A histidine in a short loop, just past a cysteine and a threonine, was the landmark of this site on a Rieske domain-containing protein from Chitinophagaceae. The binder was an antibody Fv, numbered here sequentially along each chain. All structures and changes in binding were computed, and none was measured.

Target: MDRKDFLKKACGSCAAIALGTFFTSSLLESCKTPALSMSKATPANGSISLPLADFANSDFKLVRVSNYNYDVAVIKQSSGNYIALLLMCTHAGQALTKAGNGYLCPLHGSRFSTTGEVVKGPATDPLEHLEIKIENQNLLVKLDPDYYS

Starting Fv: VH: DVQLQESGPSLVKPSQTLSLTCSVTGDSVRYRIWSWIRKFPGNRLEYMGFVSHSGRTFYNPSLKSRISITRDTSKNQYYLDLNSVTTEDTATYYCANKGFKYWGQGTLVTVSA VL: DIVLTQSPATLSVTPGNSVSLSCRASQSLQFSIHWYQQKSHESPRLLIKYEDSPVSGIPSRFSGSGSGTDFTLSINSVETEDFGMYFCQQDVEASRTFGGGTKLEIK

Computed backbone of the complex, before any changes:
Amino acid sequence: MDRKDFLKKACGSCAAIALGTFFTSSLLESCKTPALSMSKATPANGSISLPLADFANSDFKLVRVSNYNYDVAVIKQSSGNYIALLLMCTHAGQALTKAGNGYLCPLHGSRFSTTGEVVKGPATDPLEHLEIKIENQNLLVKLDPDYYS
Amino acid sequence: DVQLQESGPSLVKPSQTLSLTCSVTGDSVRYRIWSWIRKFPGNRLEYMGFVSHSGRTFYNPSLKSRISITRDTSKNQYYLDLNSVTTEDTATYYCANKGFKYWGQGTLVTVSA
Amino acid sequence: DIVLTQSPATLSVTPGNSVSLSCRASQSLQFSIHWYQQKSHESPRLLIKYEDSPVSGIPSRFSGSGSGTDFTLSINSVETEDFGMYFCQQDVEASRTFGGGTKLEIK
């Protein structure tokens, strides 16, 4: 992941969502143009861990999970609660890409809102919400073992 | 509401293939993950495996190449085939959805000469 | 392979008393453990998911807790309909191993 390259030049909003490019951007947390960036996470004991500090200045984190078929989106809601979404299209199981303020299925064109509600079919069900627990200043996000690659 | 129901023979001879059908209503077999579980005499449960929305499968290593889980999306059914059965395969067989909230009622299969 | 050891194998209790059922894992599960009840002639019923989250419709007397490898299902003030088998299940690996079960019976 060329997070290093990405971080050093970033400024403003994400211009190239680098869709389908899985960790292309090196432009991340520090600030210049914090494009839409992917965090990487490696599962341990069936979950991934994200520091709560990652949400100090952002309400949204897109996570690429090692050896997993799908990305995970984590959203801090205005209530202070978190939700985690499996970025798997509920129509046919295609991996979703981030598009605008939502997610797009490149196979059949379904669209989902940032919080995972269906915006455009053929999908009819909202995205799966993954179980979350907060422990020791970290979000633990449960991964479904059915989707390890 | 999702409902699952197992069907198939209640008696199978050793060395034959045990074949069961799970009929699903209230949800689509095509777009979900579906499981088989069995309960032995003596109340031990064993997760047998799943078939996914893409047709990919997982099989419990204890069953190795003896097990096959397949589906027919036009009939909204999925299937268990267990080859080369022995009396040790006598059990109640359940189909269930991925979240294990919905289970069939179970079907007892006895393996006996 | 993840092994789940449930204890005791049988627990005799007078209705009204509280009990705790133990499940010990051979490796950390974090919170990826589920608890099931199975009464005679019924299918398993999911009670508690992810260590401590009750399924909708489960009586509040059921609760779960744990510490990564040691997990407990607690039943506060056992009722006569609670007698039956209880199973834990790991959800860390797709093999989804069950524990051997605890039989809860009337004392």

In the starting design, the first incumbent, the heavy chain covered that histidine, target H91, while the light chain surrounded target K142 on a strand. Both chains reached target D144 and D146.

## Trial 1: Light 50 and 53

Light Y50→G and S53→D altered CDR-L2, where Y50 had rested against target E131 and K142 and S53 had grazed E131 and K133. The variant was predicted to bind more weakly than the incumbent. G50 only brushed K133, and D53 found no lasting partner. Removing the ring and placing an acid near E131 could each have contributed.

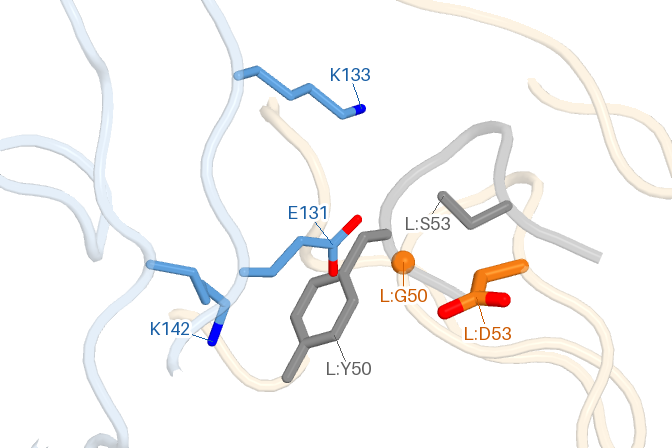
Light Y50→G and S53→D near target E131, K133 and K142, with old side chains gray, new ones orange and target residues blue. Here and below, any dashes link polar atoms that lie close in one sampled model; the text follows the consensus of the predictions, so the two can differ.

## Trial 2: Heavy 53 and light 91

Heavy H53→Y was paired with light D91→F. The histidine had hydrogen-bonded to target Y70 and touched G93 and Y147; the aspartate had lain against target K142, bonding to it through the backbone. Per the model, the pair probably lowered affinity sharply. Y53 kept Y70 and G93, but F91 left K142 for D144 and P145, suggesting that a large ring fitted poorly beside the lysine.

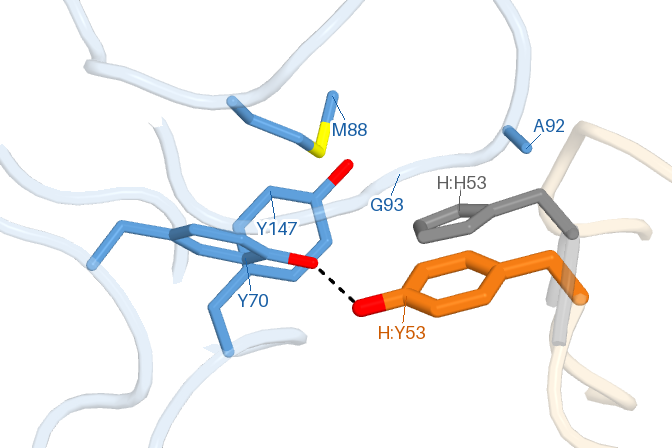
Heavy H53→Y with target Y70, M88, A92, G93 and Y147.

## Trial 3: Heavy 30 and 53

Heavy R30→G removed a side chain with no persistent target contact, and heavy H53→F replaced the partner of target Y70, G93 and Y147. In the prediction, the change seemed to do essentially nothing. F53 gave up the hydrogen bond and settled against M88, A92 and G93, perhaps an even trade of polar for nonpolar contact. The starting design remained the incumbent.

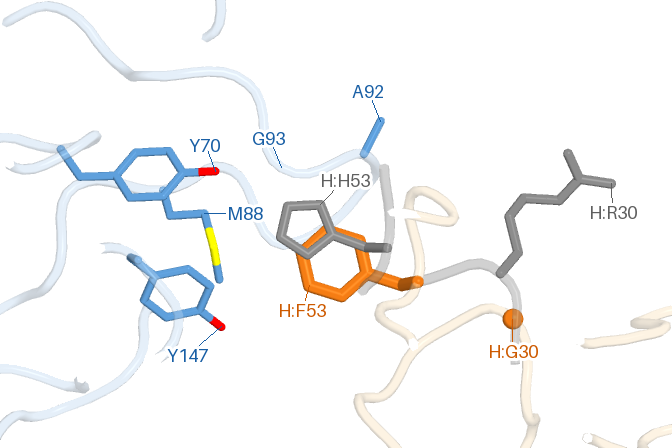
Heavy H53→F and R30→G, with target Y70, M88, A92, G93 and Y147.

## Trial 4: Heavy 98 and light 91

Heavy K98→S came with light D91→N. K98, in CDR-H3, had formed salt bridges to target D144 and D146 and leaned on Y147, while D91 had held target K142. Assessed computationally, the binder underperformed the incumbent. N91 preserved the backbone bond, but the short, neutral S98 scarcely reached D146. Lost charge pairing was a likely cause, although the mutations were not separated.

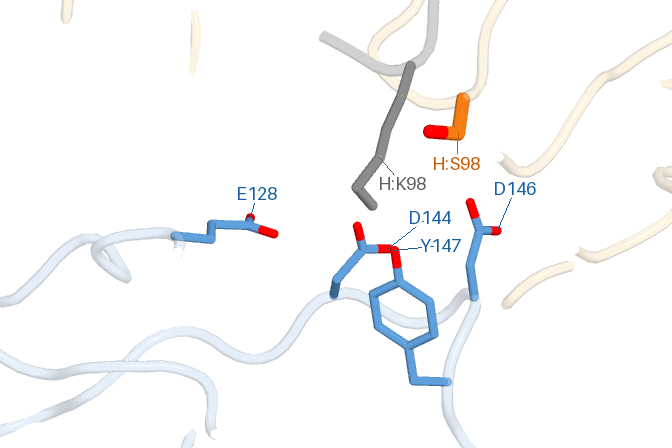
Heavy K98→S with target E128, D144, D146 and Y147.

## Trial 5: Heavy 32 and light 93

Heavy R32→K exchanged the base paired with target D125, and light E93→T replaced an acid at the edge of target P145. The variant was expected to bind more strongly than the incumbent. K32 retained the salt bridge and T93 stayed peripheral, so the contacts did not explain the gain. Removing a negative charge near an acidic loop may have helped. Both mutations were carried forward.

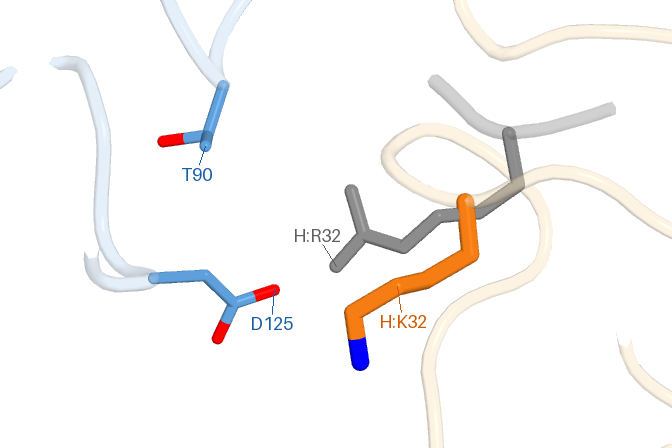
Heavy R32→K beside target T90 and D125.

## Trial 6: Heavy 32 and light 32

Heavy K32→M neutralized the partner of target D125, while light S32→T enlarged a residue lying against target K142. According to the model, these mutations probably reduced affinity. T32 hydrogen-bonded to K142, but M32 had no stable contact. Methionine approximates the shape of lysine without its charge, which suggested that charge mattered opposite D125.

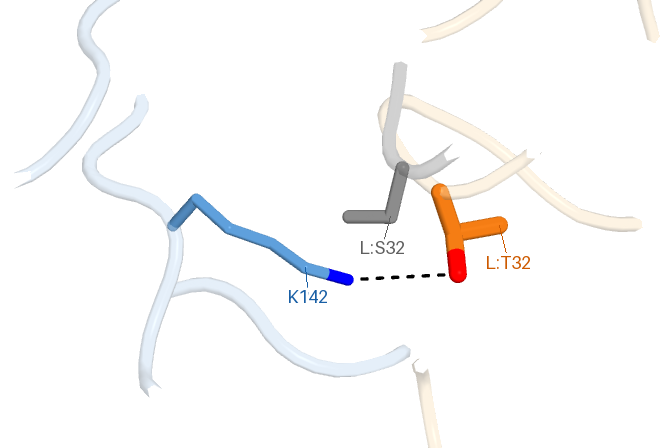
Light S32→T beside target K142.

## Trial 7: Heavy 53 and 99

Heavy H53→F returned, now with heavy G99→K. In this incumbent H53 lay against target M88, A92 and G93, and G99 made no consistent contact. The change seemed to help predicted binding, and both mutations were kept. F53 covered the same patch, while K99 formed a new salt bridge to target E128. That bridge was the likelier source of the gain, given the neutral result with F53 in trial 3, though K99 was never tried alone.

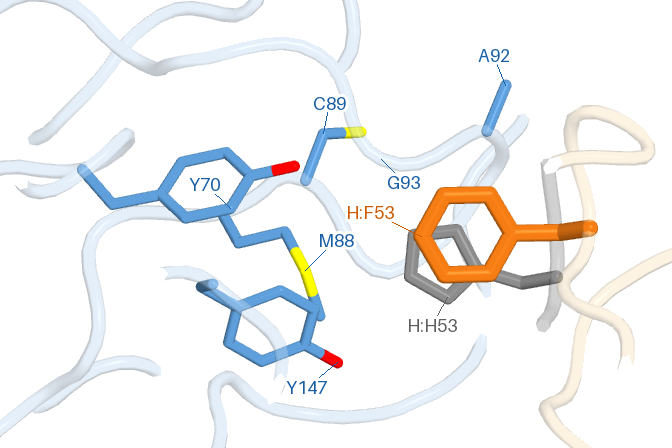
Heavy H53→F with target Y70, M88, C89, A92, G93 and Y147.

## Trial 8: Light 29 and 91

Light L29→P changed a residue that skimmed target N45. Light D91→N removed an acid that by now held target K142 through both a backbone bond and a salt bridge. As modelled, the binder fell far short of the incumbent. N91 lost both links and lay against P145, while P29 remained marginal. Proline may also have distorted CDR-L1, compounding the loosened hold on K142.

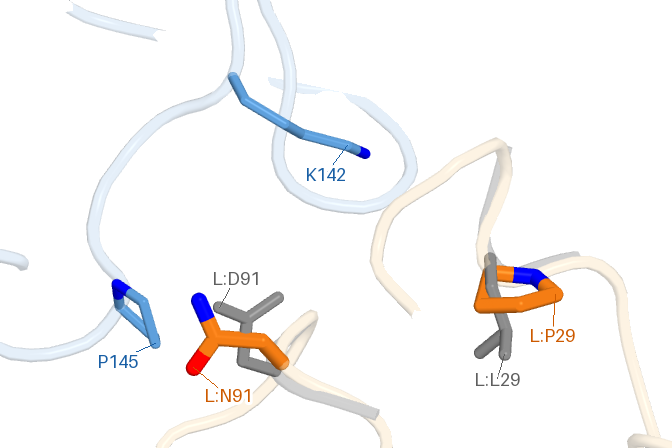
Light D91→N and L29→P near target K142 and P145.

## Trial 9: Heavy 53 and light 29

Heavy F53→G stripped the ring from target M88, A92 and G93, and light L29→E put an acid at the fringe of target N45. Weaker binding than the incumbent's was predicted. E29 gained a hydrogen bond to N45, but G53 left its patch bare and light F31 slipped off target E131 and K133. The new polar contact apparently could not repay the lost aromatic packing.

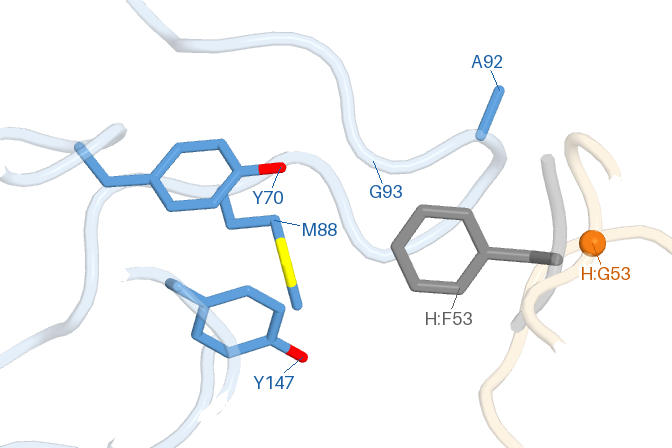
Heavy F53→G with target Y70, M88, A92, G93 and Y147.

## Trial 10: Heavy 98 and light 32

Heavy K98→N replaced the lysine bridging target D144 and D146, and light S32→D placed an acid against target K142. Per the model, affinity probably dropped steeply. N98 offered only a hydrogen bond to D146, though heavy K99 picked up D144. D32 formed a salt bridge to K142 as light D91 lost its own. The added acid thus seemed merely to displace an existing pairing, leaving the loss of K98 uncompensated.

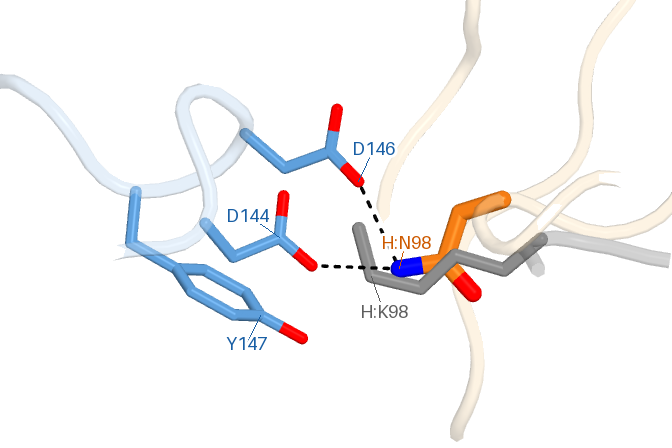
Heavy K98→N with target D144, D146 and Y147.

## Trial 11: Heavy 32 and 98

Heavy K32→Y and K98→F substituted aromatics for the lysines paired with target D125 and with D144 and D146, respectively. The change seemed to hurt computed binding badly. Y32 still hydrogen-bonded to D125, but F98 only grazed E128 and D144. As with serine and asparagine at heavy 98, a neutral side chain appeared a poor answer to clustered carboxylates.

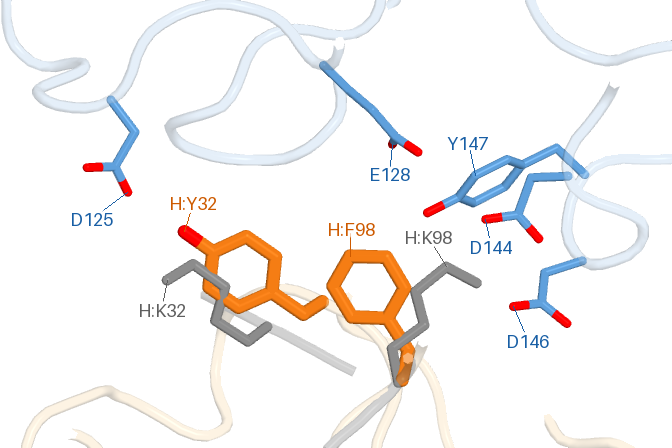
Heavy K98→F and K32→Y with target D125, E128, D144, D146 and Y147.

## Trial 12: Heavy 31 and light 96

Heavy Y31→L replaced a ring resting on target H91, and light R96→K shortened a base bridging target D144 and D146. In the computed comparison, the binder performed like the incumbent, which stayed in place. L31 hardly met H91, and K96 paired with D146 alone. Light D91 also lost its salt bridge to target K142 while staying in contact. Neither that bridge nor the tyrosine looked indispensable, and lysine seemed adequate at light 96.

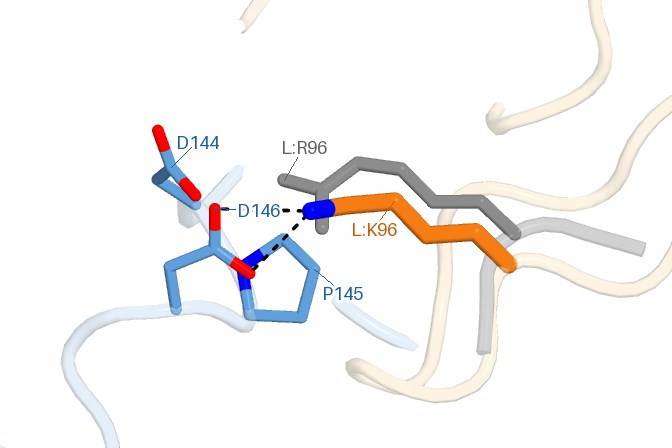
Light R96→K with target D144, P145 and D146.

## Trial 13: Light 31 and 96

Light F31→Y added a hydroxyl to the ring lying across target E131, K133, L140 and K142. Light R96→L removed the charge facing target D144 and D146. The variant was expected to bind far more weakly than the incumbent. It could not be placed reliably on the target, so new contacts could not be read. Either a crowded hydroxyl or a hydrocarbon facing the aspartates might have been responsible.

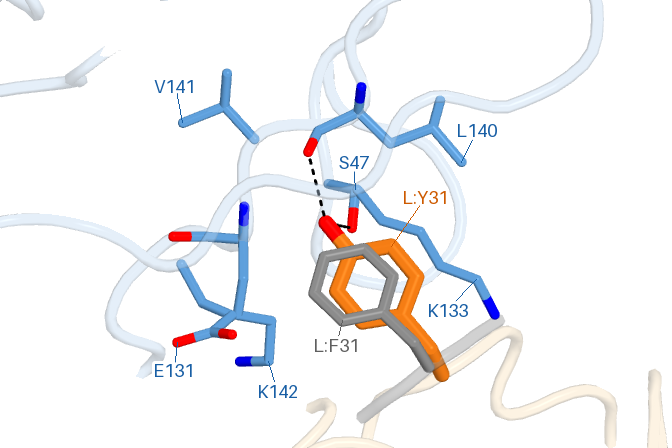
Light F31→Y with target S47, E131, K133, L140, V141 and K142.

## Trial 14: Light 91 and 92

Light D91→W and V92→S altered CDR-L3, where D91 had gripped target K142 and V92 had covered target N45 and G46. By the model's account, the pair probably cut affinity severely. W91 kept the backbone bond without the salt bridge, and S92 withdrew from N45 and G46. Added bulk, lost charge and lost packing were all plausible costs.

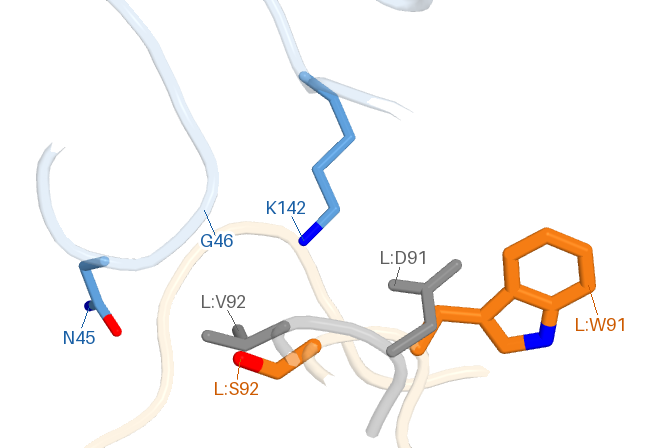
Light V92→S and D91→W with target N45, G46 and K142.

## Trial 15: Heavy 31 and light 53

Heavy Y31→R replaced the ring on target H91, and light S53→K lengthened a residue just within reach of target E131 and K133. The change seemed to help in the prediction, and both mutations entered the incumbent. R31 hydrogen-bonded to target T124 and formed a salt bridge to D125, while K53 paired with E131. Heavy F53 extended its contact to T90 and H91. Long cationic side chains probably suited these acids, though their separate shares were unknown.

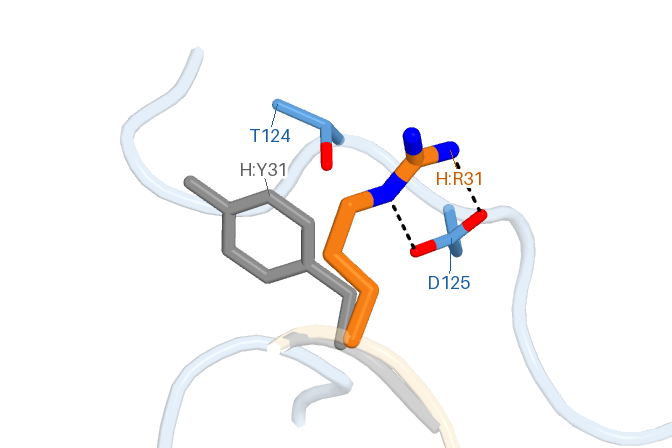
Heavy Y31→R near target T124 and D125, with the old binder laid onto the new pose.

## Trial 16: Heavy 53 and 54

Heavy F53→W enlarged the ring spanning target M88 and T90 through G93, and heavy S54→D charged a residue touching target A92. Assessed in the model, the binder underperformed the incumbent. W53 kept M88 and bonded to the backbone of H91 but lost the broader packing, while D54 drew back from A92. The indole may have been too large, or the acid ill suited to its nonpolar neighbour.

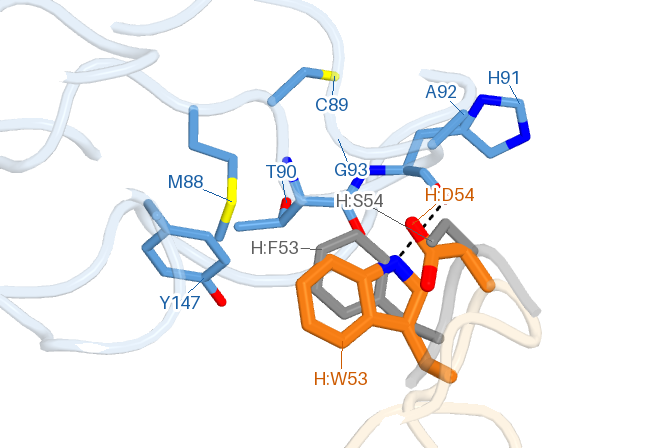
Heavy F53→W and S54→D with target M88, C89, T90, H91, A92, G93 and Y147.

## What the predictions favored

The best design came from trial 15 and combined heavy Y31→R, R32→K, H53→F and G99→K with light E93→T and S53→K. It had a confidently modelled interface and was predicted to bind far better than the start.

Final Fv: VH: DVQLQESGPSLVKPSQTLSLTCSVTGDSVRRKIWSWIRKFPGNRLEYMGFVSFSGRTFYNPSLKSRISITRDTSKNQYYLDLNSVTTEDTATYYCANKKFKYWGQGTLVTVSA VL: DIVLTQSPATLSVTPGNSVSLSCRASQSLQFSIHWYQQKSHESPRLLIKYEDKPVSGIPSRFSGSGSGTDFTLSINSVETEDFGMYFCQQDVTASRTFGGGTKLEIK

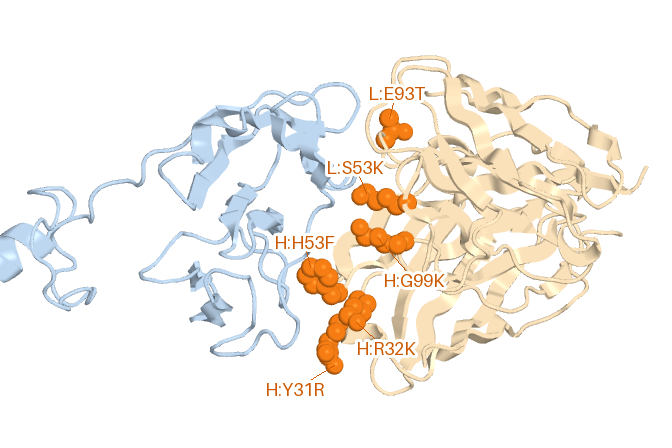
The final complex, with the target pale blue, the binder pale orange and side chains that differ from the start as orange spheres.

Above all, the predictions favored long, positive side chains opposite the target's acids: heavy K98 at D144 and D146, light R96 or a lysine at D146, heavy K99 at E128, heavy R31 at D125 and light K53 at E131. They also favored a base at heavy 32, although R31 held D125 in the final model.

Around target K142, the preferred arrangement was a small acid at light 91, with light F31 and Y50 lying across the neighbouring strands and light V92 covering N45 and G46. The H91 loop was best served by a medium-sized ring, heavy F53, beside a small, neutral heavy S54.

Since mutations came in pairs, individual contributions remained inferences. The predictions nevertheless argued against neutralizing heavy 98 or light 96, replacing light D91, reducing contacting rings to glycine and adding acids at the rim of the interface.